Designing an antibody Fv against the FAD assembly factor SdhE

The chemical problem at this site on SdhE, from Alphaproteobacteria, was one of mixed character. Acidic and basic side chains lay close to small hydrophobic patches, so a binder had to match charges of both signs while fitting against the nonpolar surface between them. Every structure and every effect on binding described here came from a prediction model, and none was measured.

Target sequence: MTSEKLSNRARRLIYQASYTGMKETDLLLGHFAKVHLPDLNDNELDDFEALLKVGDPIIYAWVMEKEPVPMHYNTRVFQLIKKFKKI

Starting design: VH: QVKLVESGGGVVQPGRSLRLSCEASGFTFDEFNMHWVRQAPGKGLEWVAVIFYDGDEKYYADSVKGRFTISRDNSKNTVFMQMDSLRAEDTAVYYCHRRGGNGDKLKDYWGQGTLVTVSS VL: DIQMTQSPSTLSASVGDRVTITCRASQSIVDSLAWYQQKAGKAPKLLIYKASSLQSGVPSRFSGSGSETDFTLTISSLQPDDVATYYCQQVLSIPRTFGQGTKVEIK

Folding the sequences together gives this model.
């Protein structure tokens, strides 16, 4: 993949984040992904993908600080999502 | 080689309209969000607008909402900004800006800018 | 919107001096901060991204630090080529707001 091309992985992750099944989480993660995934490195994409596999209700609870995020999910990507101001 | 070239600036009276263009080359245009940033003479940079890579979402600074419309034609690798109801405070150099790329190094590209002067 | 407050507005220093410019965000932006250099009559040029990562081709005398709300650009030894205006920009959220700028001059 050239340096100037949105990777096939990033495109897949944008789709997955946009259609997770919860409206509030879809809007947050989908918008974040469109804004930020092109700028993330492979490790950060791994972190975002792992986060998506956790499931929308759990992600939402962590982001809204209703539940503490476990250490191994408390990545740069999670901190960015938590602070991301919706457009 | 990545290149962004703005055009369409000029001198107009308040209340008139202008259409800016930014032609892009050297990258896969439909994979990138595109931004307009402006700079009034002797002043700082002000973010103005963004259009998302597929053209579906657009956002504006409060100072231009309702008057400016960003658009893109991915078949022509071009971003546009229709500027209506121009005011003196819109006088600025307008830059086309792309940021993003392969994730381990950020790519950052600016055009040369096009001057818009709004004066009575 | 996230406001970026940059200081000082103007800075005069001698060649070889250590120069420090600060930028404060109105809310946490984690490390999503860019620093730009703009020379008169030219488009801005990216110096620093992710608060502290040096862009390719930028001299190593430039460095960035900080996180959350308080950020610093440092020029370890000011050179004549560094006469310019410097801007911070938050890139976490849209609108991607800029600081007001810091004009750096040689005494």
């Amino acid at each position: 993949m050239t340096s100037e091309k949105l990777s096939n992985r990033a495109r897949r992750l944008i789709y997955q984040a946009s259609y997770t099944g919860m409206k509030e989480t879809d809007l947050l993660l989908g918008h974040f992904a469109k804004v930020h995934l092109p700028d993330l490195n492979d490790n950060e994409l791994d972190d975002f993908e792992a986060l998506l596999k956790v499931g929308d209700p759990i992600i939402y609870a962590w982001v809204m600080e209703k539940e503490p995020v476990p250490m191994h999910y408390n990545t740069r990507v999670f901190q960015l999502i938590k602070k991301f101001k919706k457009i | 080689q990545v290149k962004l070239v703005e055009s369409g600036g000029g001198v107009v009276q308040p209340g008139r309209s202008l259409r800016l263009s930014c032609e892009a080359s050297g990258f896969t245009f439909d994979e990138f969000n595109m931004h307009w940033v402006r700079q009034a003479p002797g002043k700082g940079l002000e973010w103005v607008a963004v259009i998302f890579y597929d053209g579906d979402e657009k956002y504006y600074a409060d100072s231009v909402k309702g008057r400016f419309t960003i658009s893109r034609d991915n078949s022509k690798n071009t971003v546009f900004m229709q500027m209506d109801s121009l005011r003196a405070e819109d006088t600025a150099v307008y830059y086309c800006h792309r940021r993003g790329g392969n994730g381990d190094k950020l790519k950052d590209y600016w055009g040369q800018g096009t001057l818009v002067t709004v004066s009575s | 919107d996230i406001q970026m407050t940059q200081s000082p507005s103007t800075l005069s220093a001698s060649v070889g001096d250590r120069v420090t410019i600060t930028c404060r965000a109105s809310q946490s932006i984690v490390d999503s901060l860019a620093w730009y250099q703009q020379k008169a009559g030219k488009a801005p040029k990216l110096l620093i991204y992710k608060a502290s990562s040096l862009q390719s081709g930028v001299p190593s005398r430039f460095s960035g630090s900080g996180s959350e709300t308080d950020f610093t650009l440092t020029i370890s030894s000011l050179q004549p080529d560094d006469v310019a205006t410097y801007y911070c920009q938050q890139v976490l959220s849209i609108p991607r707001t800029f600081g007001q700028g810091t004009k750096v001059e040689i005494k």

Heavy and light chain residues carry the prefixes H: and L:, numbered sequentially along each chain, while residues without a prefix belong to the target. At each step a script made swaps in the best design so far, the parent.

1. The first step combined N to R at position H:33 with L to V at L:92. This variant behaved in the prediction as a severely compromised binder. H:N33, in CDR-H1, had hydrogen-bonded to the K34 backbone, and L:L92, in CDR-L3, had rested against L80, K83 and F84. No reliable pose emerged, and neither swap could be blamed alone.

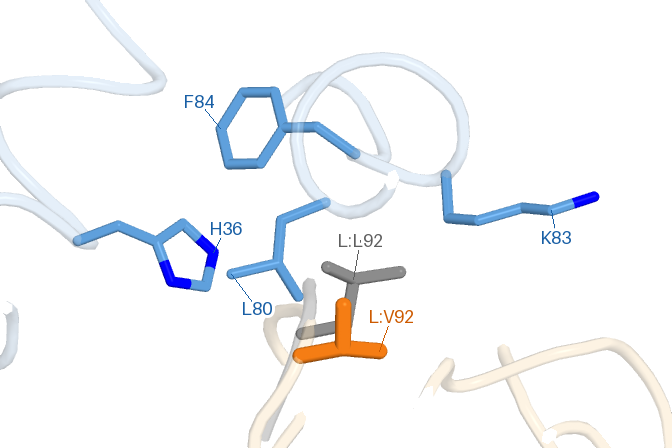
L to V at L:92 beside H36, L80, K83 and F84, with the old side chain gray, the new one orange and the target blue. These views use one predicted model apiece and draw its polar contacts as dashes; a bond that most other predictions lack is treated as absent in the text.

2. Next came L to Q at H:106 and I to R at L:94. According to the prediction, the variant bound far worse than the parent. These CDR3 residues had touched D39 and I87, respectively. Making both polar may have cost nonpolar contact, although the model could not place the variant with confidence.

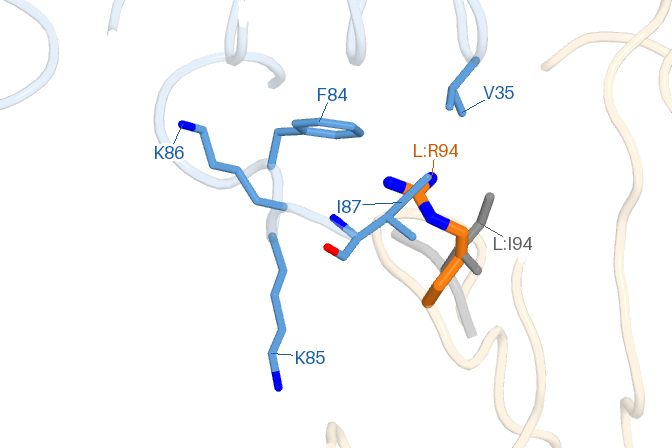
I to R at L:94, overlaid on the parent's pose, near V35, F84 and I87.

3. Under T to G at H:28 and E to R at H:57, predicted binding was much worse. H:T28 had made no lasting contact, but H:E57, in CDR-H2, had hydrogen-bonded to H31 and paired with K34. The new pose was uncertain; repulsion between arginine and K34 was a plausible cause.

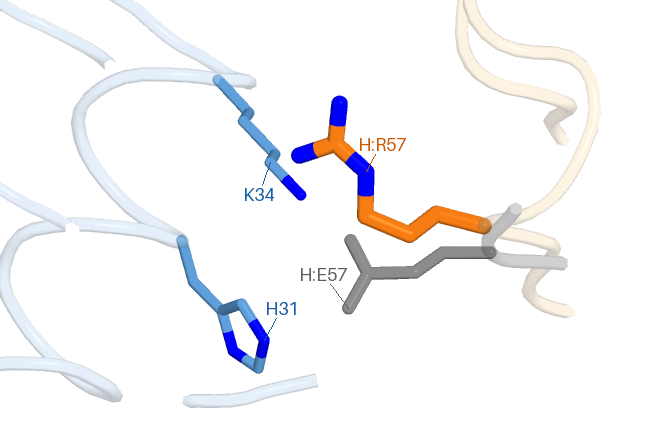
E to R at H:57, overlaid on the parent's pose, near H31 and K34.

4. With E to F at H:31 and L to F at L:92, predicted binding was diminished. H:F31 lay against S7 and R11, and L:F92 kept leucine's contacts while reaching I87. However, H:Y59 lost I87 and L:V30 lost Q79, so the rings may have gained contact at other residues' expense.

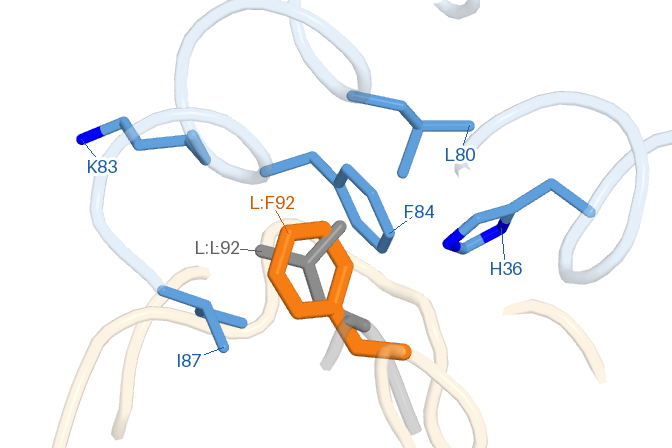
L to F at L:92 among H36, L80, K83, F84 and I87.

5. The variant with F to E at H:52 and G to K at H:100 was modelled as a much poorer binder. H:F52 had leaned on K34, while H:G100, in CDR-H3, had grazed D39. Both new charges looked complementary on paper, yet no dependable pose resulted.

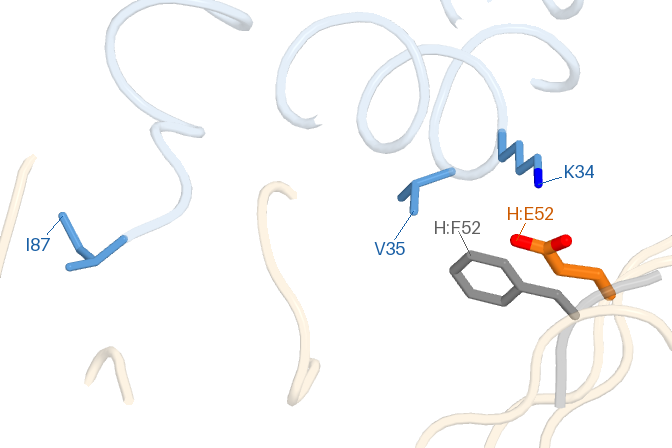
F to E at H:52 near K34, V35 and I87.

6. For G to L at H:100 with D to L at L:31, the model predicted far weaker binding. Leucine could not replace the salt bridge from L:D31, in CDR-L1, to R76, and the other swap added bulk near D39. Without a trustworthy pose, either explanation remained possible.

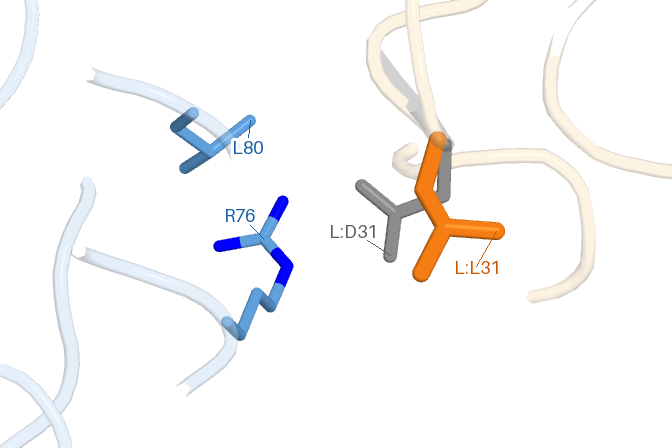
D to L at L:31, overlaid on the parent's pose, near R76 and L80.

7. Under F to V at H:52 and D to P at L:31, expected binding was far worse. The pair shortened the side chain against K34 and again removed the charge facing R76, and proline may have distorted its loop. The model settled on no convincing arrangement.

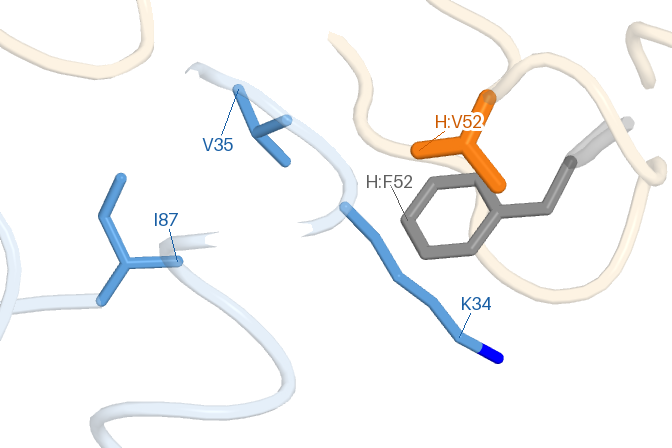
F to V at H:52 near K34, V35 and I87.

8. Swapping G to N at H:103 and V to A at L:30 reduced predicted binding. H:N103 gained a hydrogen bond to the L40 backbone and contact with N41. But where L:V30 had nestled against Q79, L80 and K83, alanine only brushed the latter two, a loss that probably outweighed the gain.

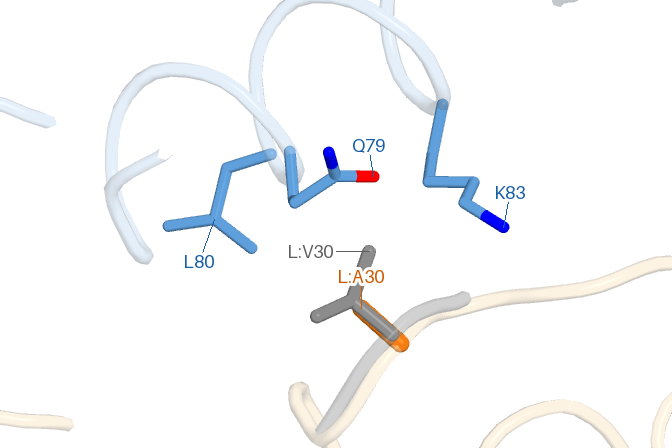
V to A at L:30 beside Q79, L80 and K83.

9. The variant with F to L at H:52 and Y to F at H:53 behaved as an improved binder in the prediction. Leucine kept the K34 contact, and H:F53 settled against I14 and K34, which tyrosine had only skimmed. Losing the hydroxyl may have suited this nonpolar surface. Both swaps were carried into the new parent.

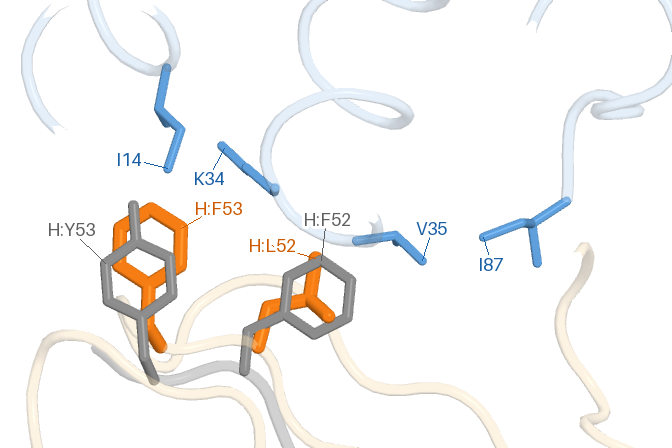
Y to F at H:53 and F to L at H:52 near I14, K34, V35 and I87.

10. According to the prediction, G to S at H:103 with D to G at H:104 bound worse than the parent. Serine merely grazed N41 and D42, and glycine lost aspartate's faint touch on N41. Such marginal contacts did not explain the decline.

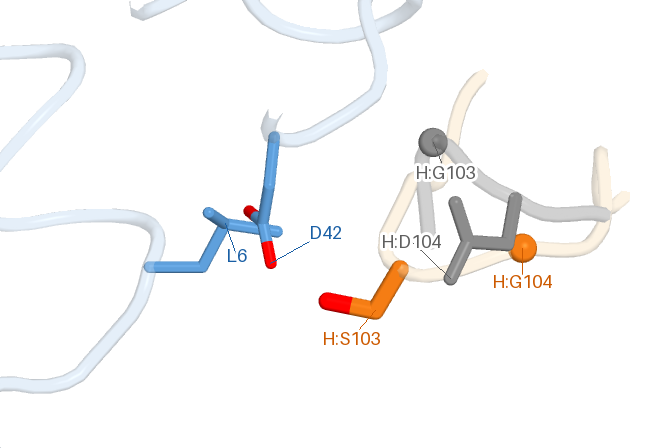
G to S at H:103 and D to G at H:104 near L6 and D42, with the parent overlaid on the new pose.

11. Under N to L at H:33 and V to A at L:91, predicted binding was essentially unaffected. Leucine gave up the hydrogen bond to K34 and sat loosely near K34, V35 and P38, while L:91 still just reached H36. A new bond from L:R96 to the V35 backbone may have compensated. The parent was retained.

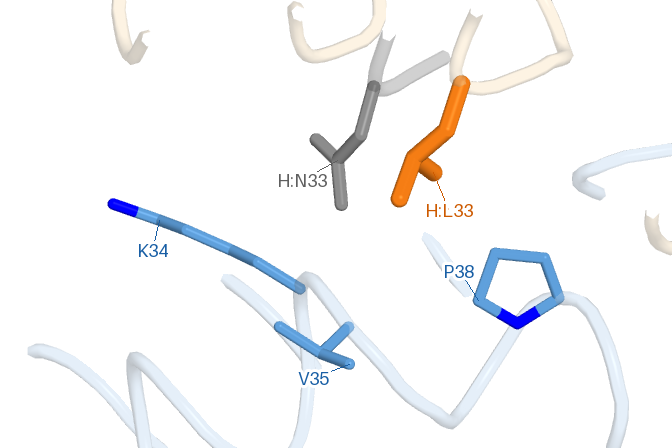
N to L at H:33 near K34, V35 and P38.

12. With D to G at H:54 and Y to N at H:59, modelled binding was roughly preserved. The parent's salt bridge from H:D54 to K34 disappeared, as did the contact of H:Y59 with I87. Both therefore seemed dispensable here, but the variant was not adopted.

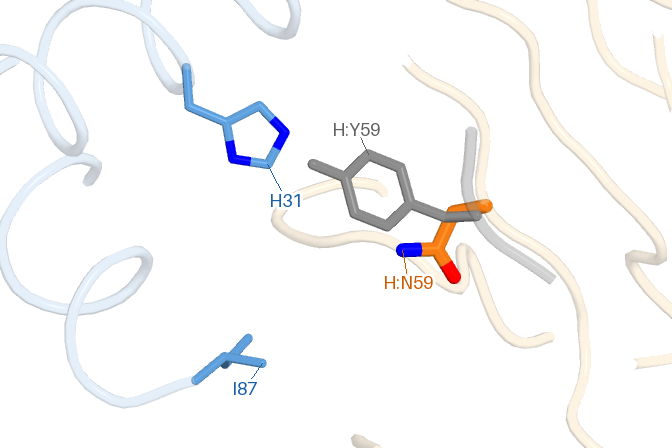
Y to N at H:59 near H31 and I87.

13. The variant with F to L at H:53 and L to N at L:92 was computed to be about equivalent to the parent, which stayed. H:L53 loosened its hold on I14 and K34. L:N92 lost F84 but kept its backbone bond to H36 and added a hydrogen bond to the L80 backbone, perhaps offsetting the reduced packing.

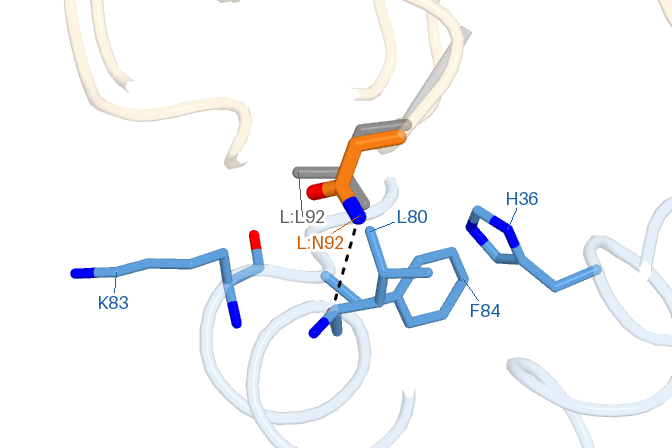
L to N at L:92 beside H36, L80, K83 and F84.

14. For Y to T at H:59 with I to Y at L:94, the model predicted much the same binding, and the parent again stood. Both positions let go of I87, while L:Y94 maintained contact with V35. Once more, I87 appeared to matter little.

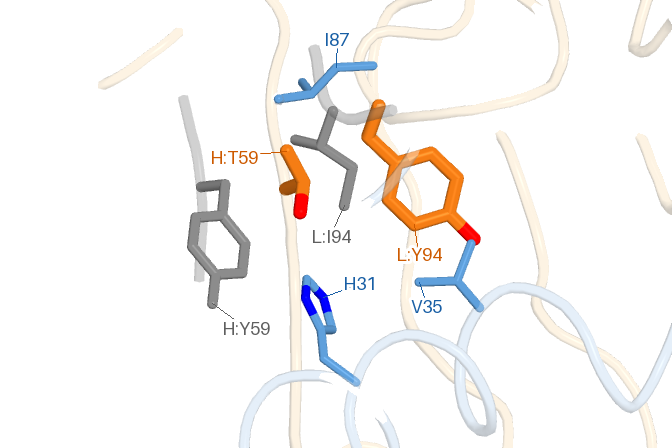
I to Y at L:94 and Y to T at H:59 near H31, V35 and I87.

15. Under G to R at H:100 and D to F at H:104, predicted binding was worse. Glycine had made a backbone hydrogen bond to D39; arginine lost it and formed no salt bridge in return, while H:F104 found no steady partner. CDR-H3 may have needed glycine's compactness to approach D39.

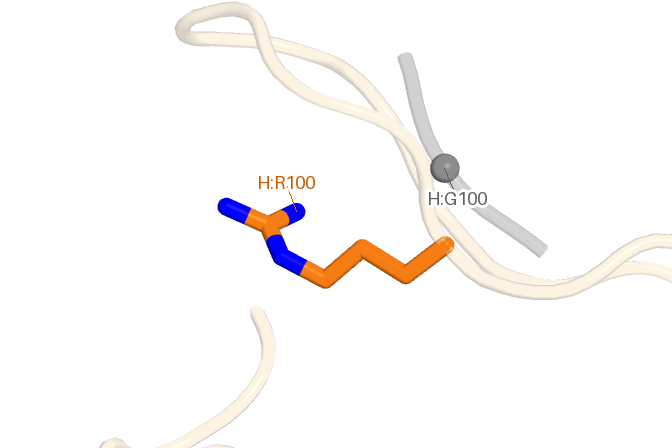
G to R at H:100, with the parent overlaid on the new pose and no target residue close enough to show.

16. With N to L at H:33 and L to F at H:52, predicted binding was enhanced. H:L33 traded the K34 hydrogen bond for packing on V35, the restored H:F52 covered both K34 and V35, and H:R99 gained a salt bridge to D39. Since H:L33 had brought no gain in step 11, albeit with another swap, it may have needed the neighboring ring. This became the parent.

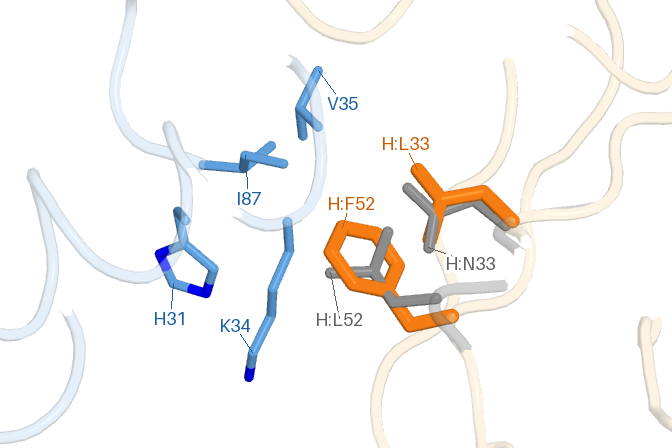
L to F at H:52 and N to L at H:33 near H31, K34, V35 and I87.

17. The variant with E to Q at H:57 and L to H at L:92 behaved as a badly weakened binder in the model. Glutamine touched K34 but lost the hydrogen bond to H31, whereas histidine kept leucine's contacts. CDR-H1 also lost its bonds to S3 and E4, suggesting a disturbance beyond the swapped positions.

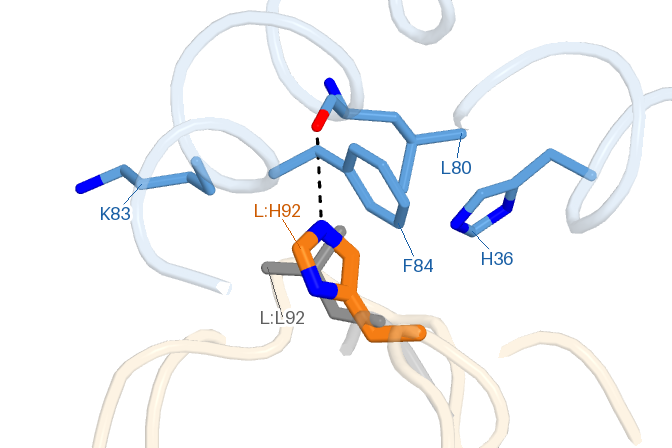
L to H at L:92 beside H36, L80, K83 and F84.

18. According to the prediction, F to N at H:52 with R to K at H:99 bound worse than the parent. Asparagine abandoned K34 and V35, only brushing P38, and lysine failed to keep the D39 salt bridge despite its charge. The pose shifted, and CDR-H1 released S3 and E4.

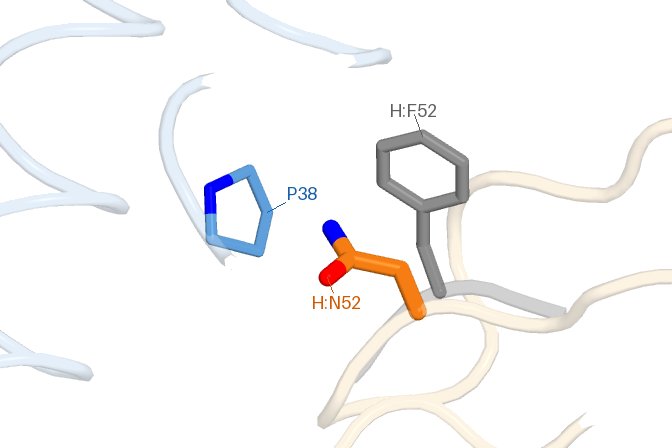
F to N at H:52 near P38, with the parent overlaid on the new pose.

The best design was that of step 16, which differed from the start by N to L at H:33 and Y to F at H:53. It was predicted to bind far better than the starting design, with moderate confidence in its interface.

Final design: VH: QVKLVESGGGVVQPGRSLRLSCEASGFTFDEFLMHWVRQAPGKGLEWVAVIFFDGDEKYYADSVKGRFTISRDNSKNTVFMQMDSLRAEDTAVYYCHRRGGNGDKLKDYWGQGTLVTVSS VL: DIQMTQSPSTLSASVGDRVTITCRASQSIVDSLAWYQQKAGKAPKLLIYKASSLQSGVPSRFSGSGSETDFTLTISSLQPDDVATYYCQQVLSIPRTFGQGTKVEIK

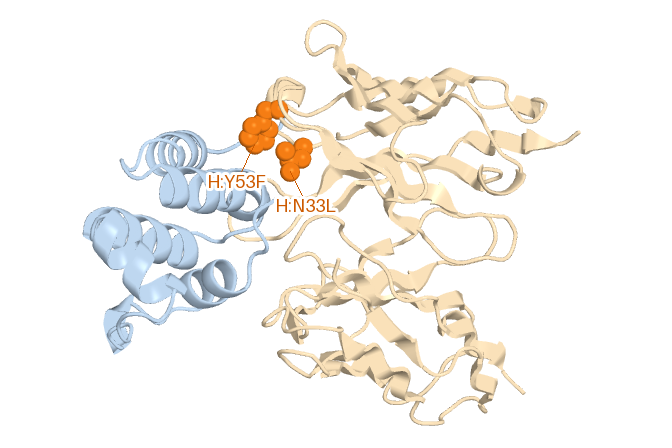
The final complex, with the target pale blue, the binder pale orange and the side chains that differ from the start as orange spheres.

Because swaps always came in pairs, the lessons about single positions remained inferences. The predictions favored a hydrophobic cluster over I14, K34 and V35, built from leucine at H:33 and phenylalanines at H:52 and H:53. On the light chain, they favored valine at L:30 and leucine at L:92 against L80 and K83, with asparagine also tolerated at L:92. Around these patches, the preferred design placed H:E57 at H31, H:R99 at D39, L:D31 at R76 and L:K50 at E44, while CDR-H1 held the target's N-terminal segment. Contact with I87 seemed optional.

The predicted losses argued against arginine at H:33 or L:94, polar or small residues at H:52, rings at L:92, trimming L:V30, removing the acids at H:57 and L:31, and replacing the glycines at H:100 and H:103. Overall, the model favored close nonpolar packing framed by the existing charge pairs.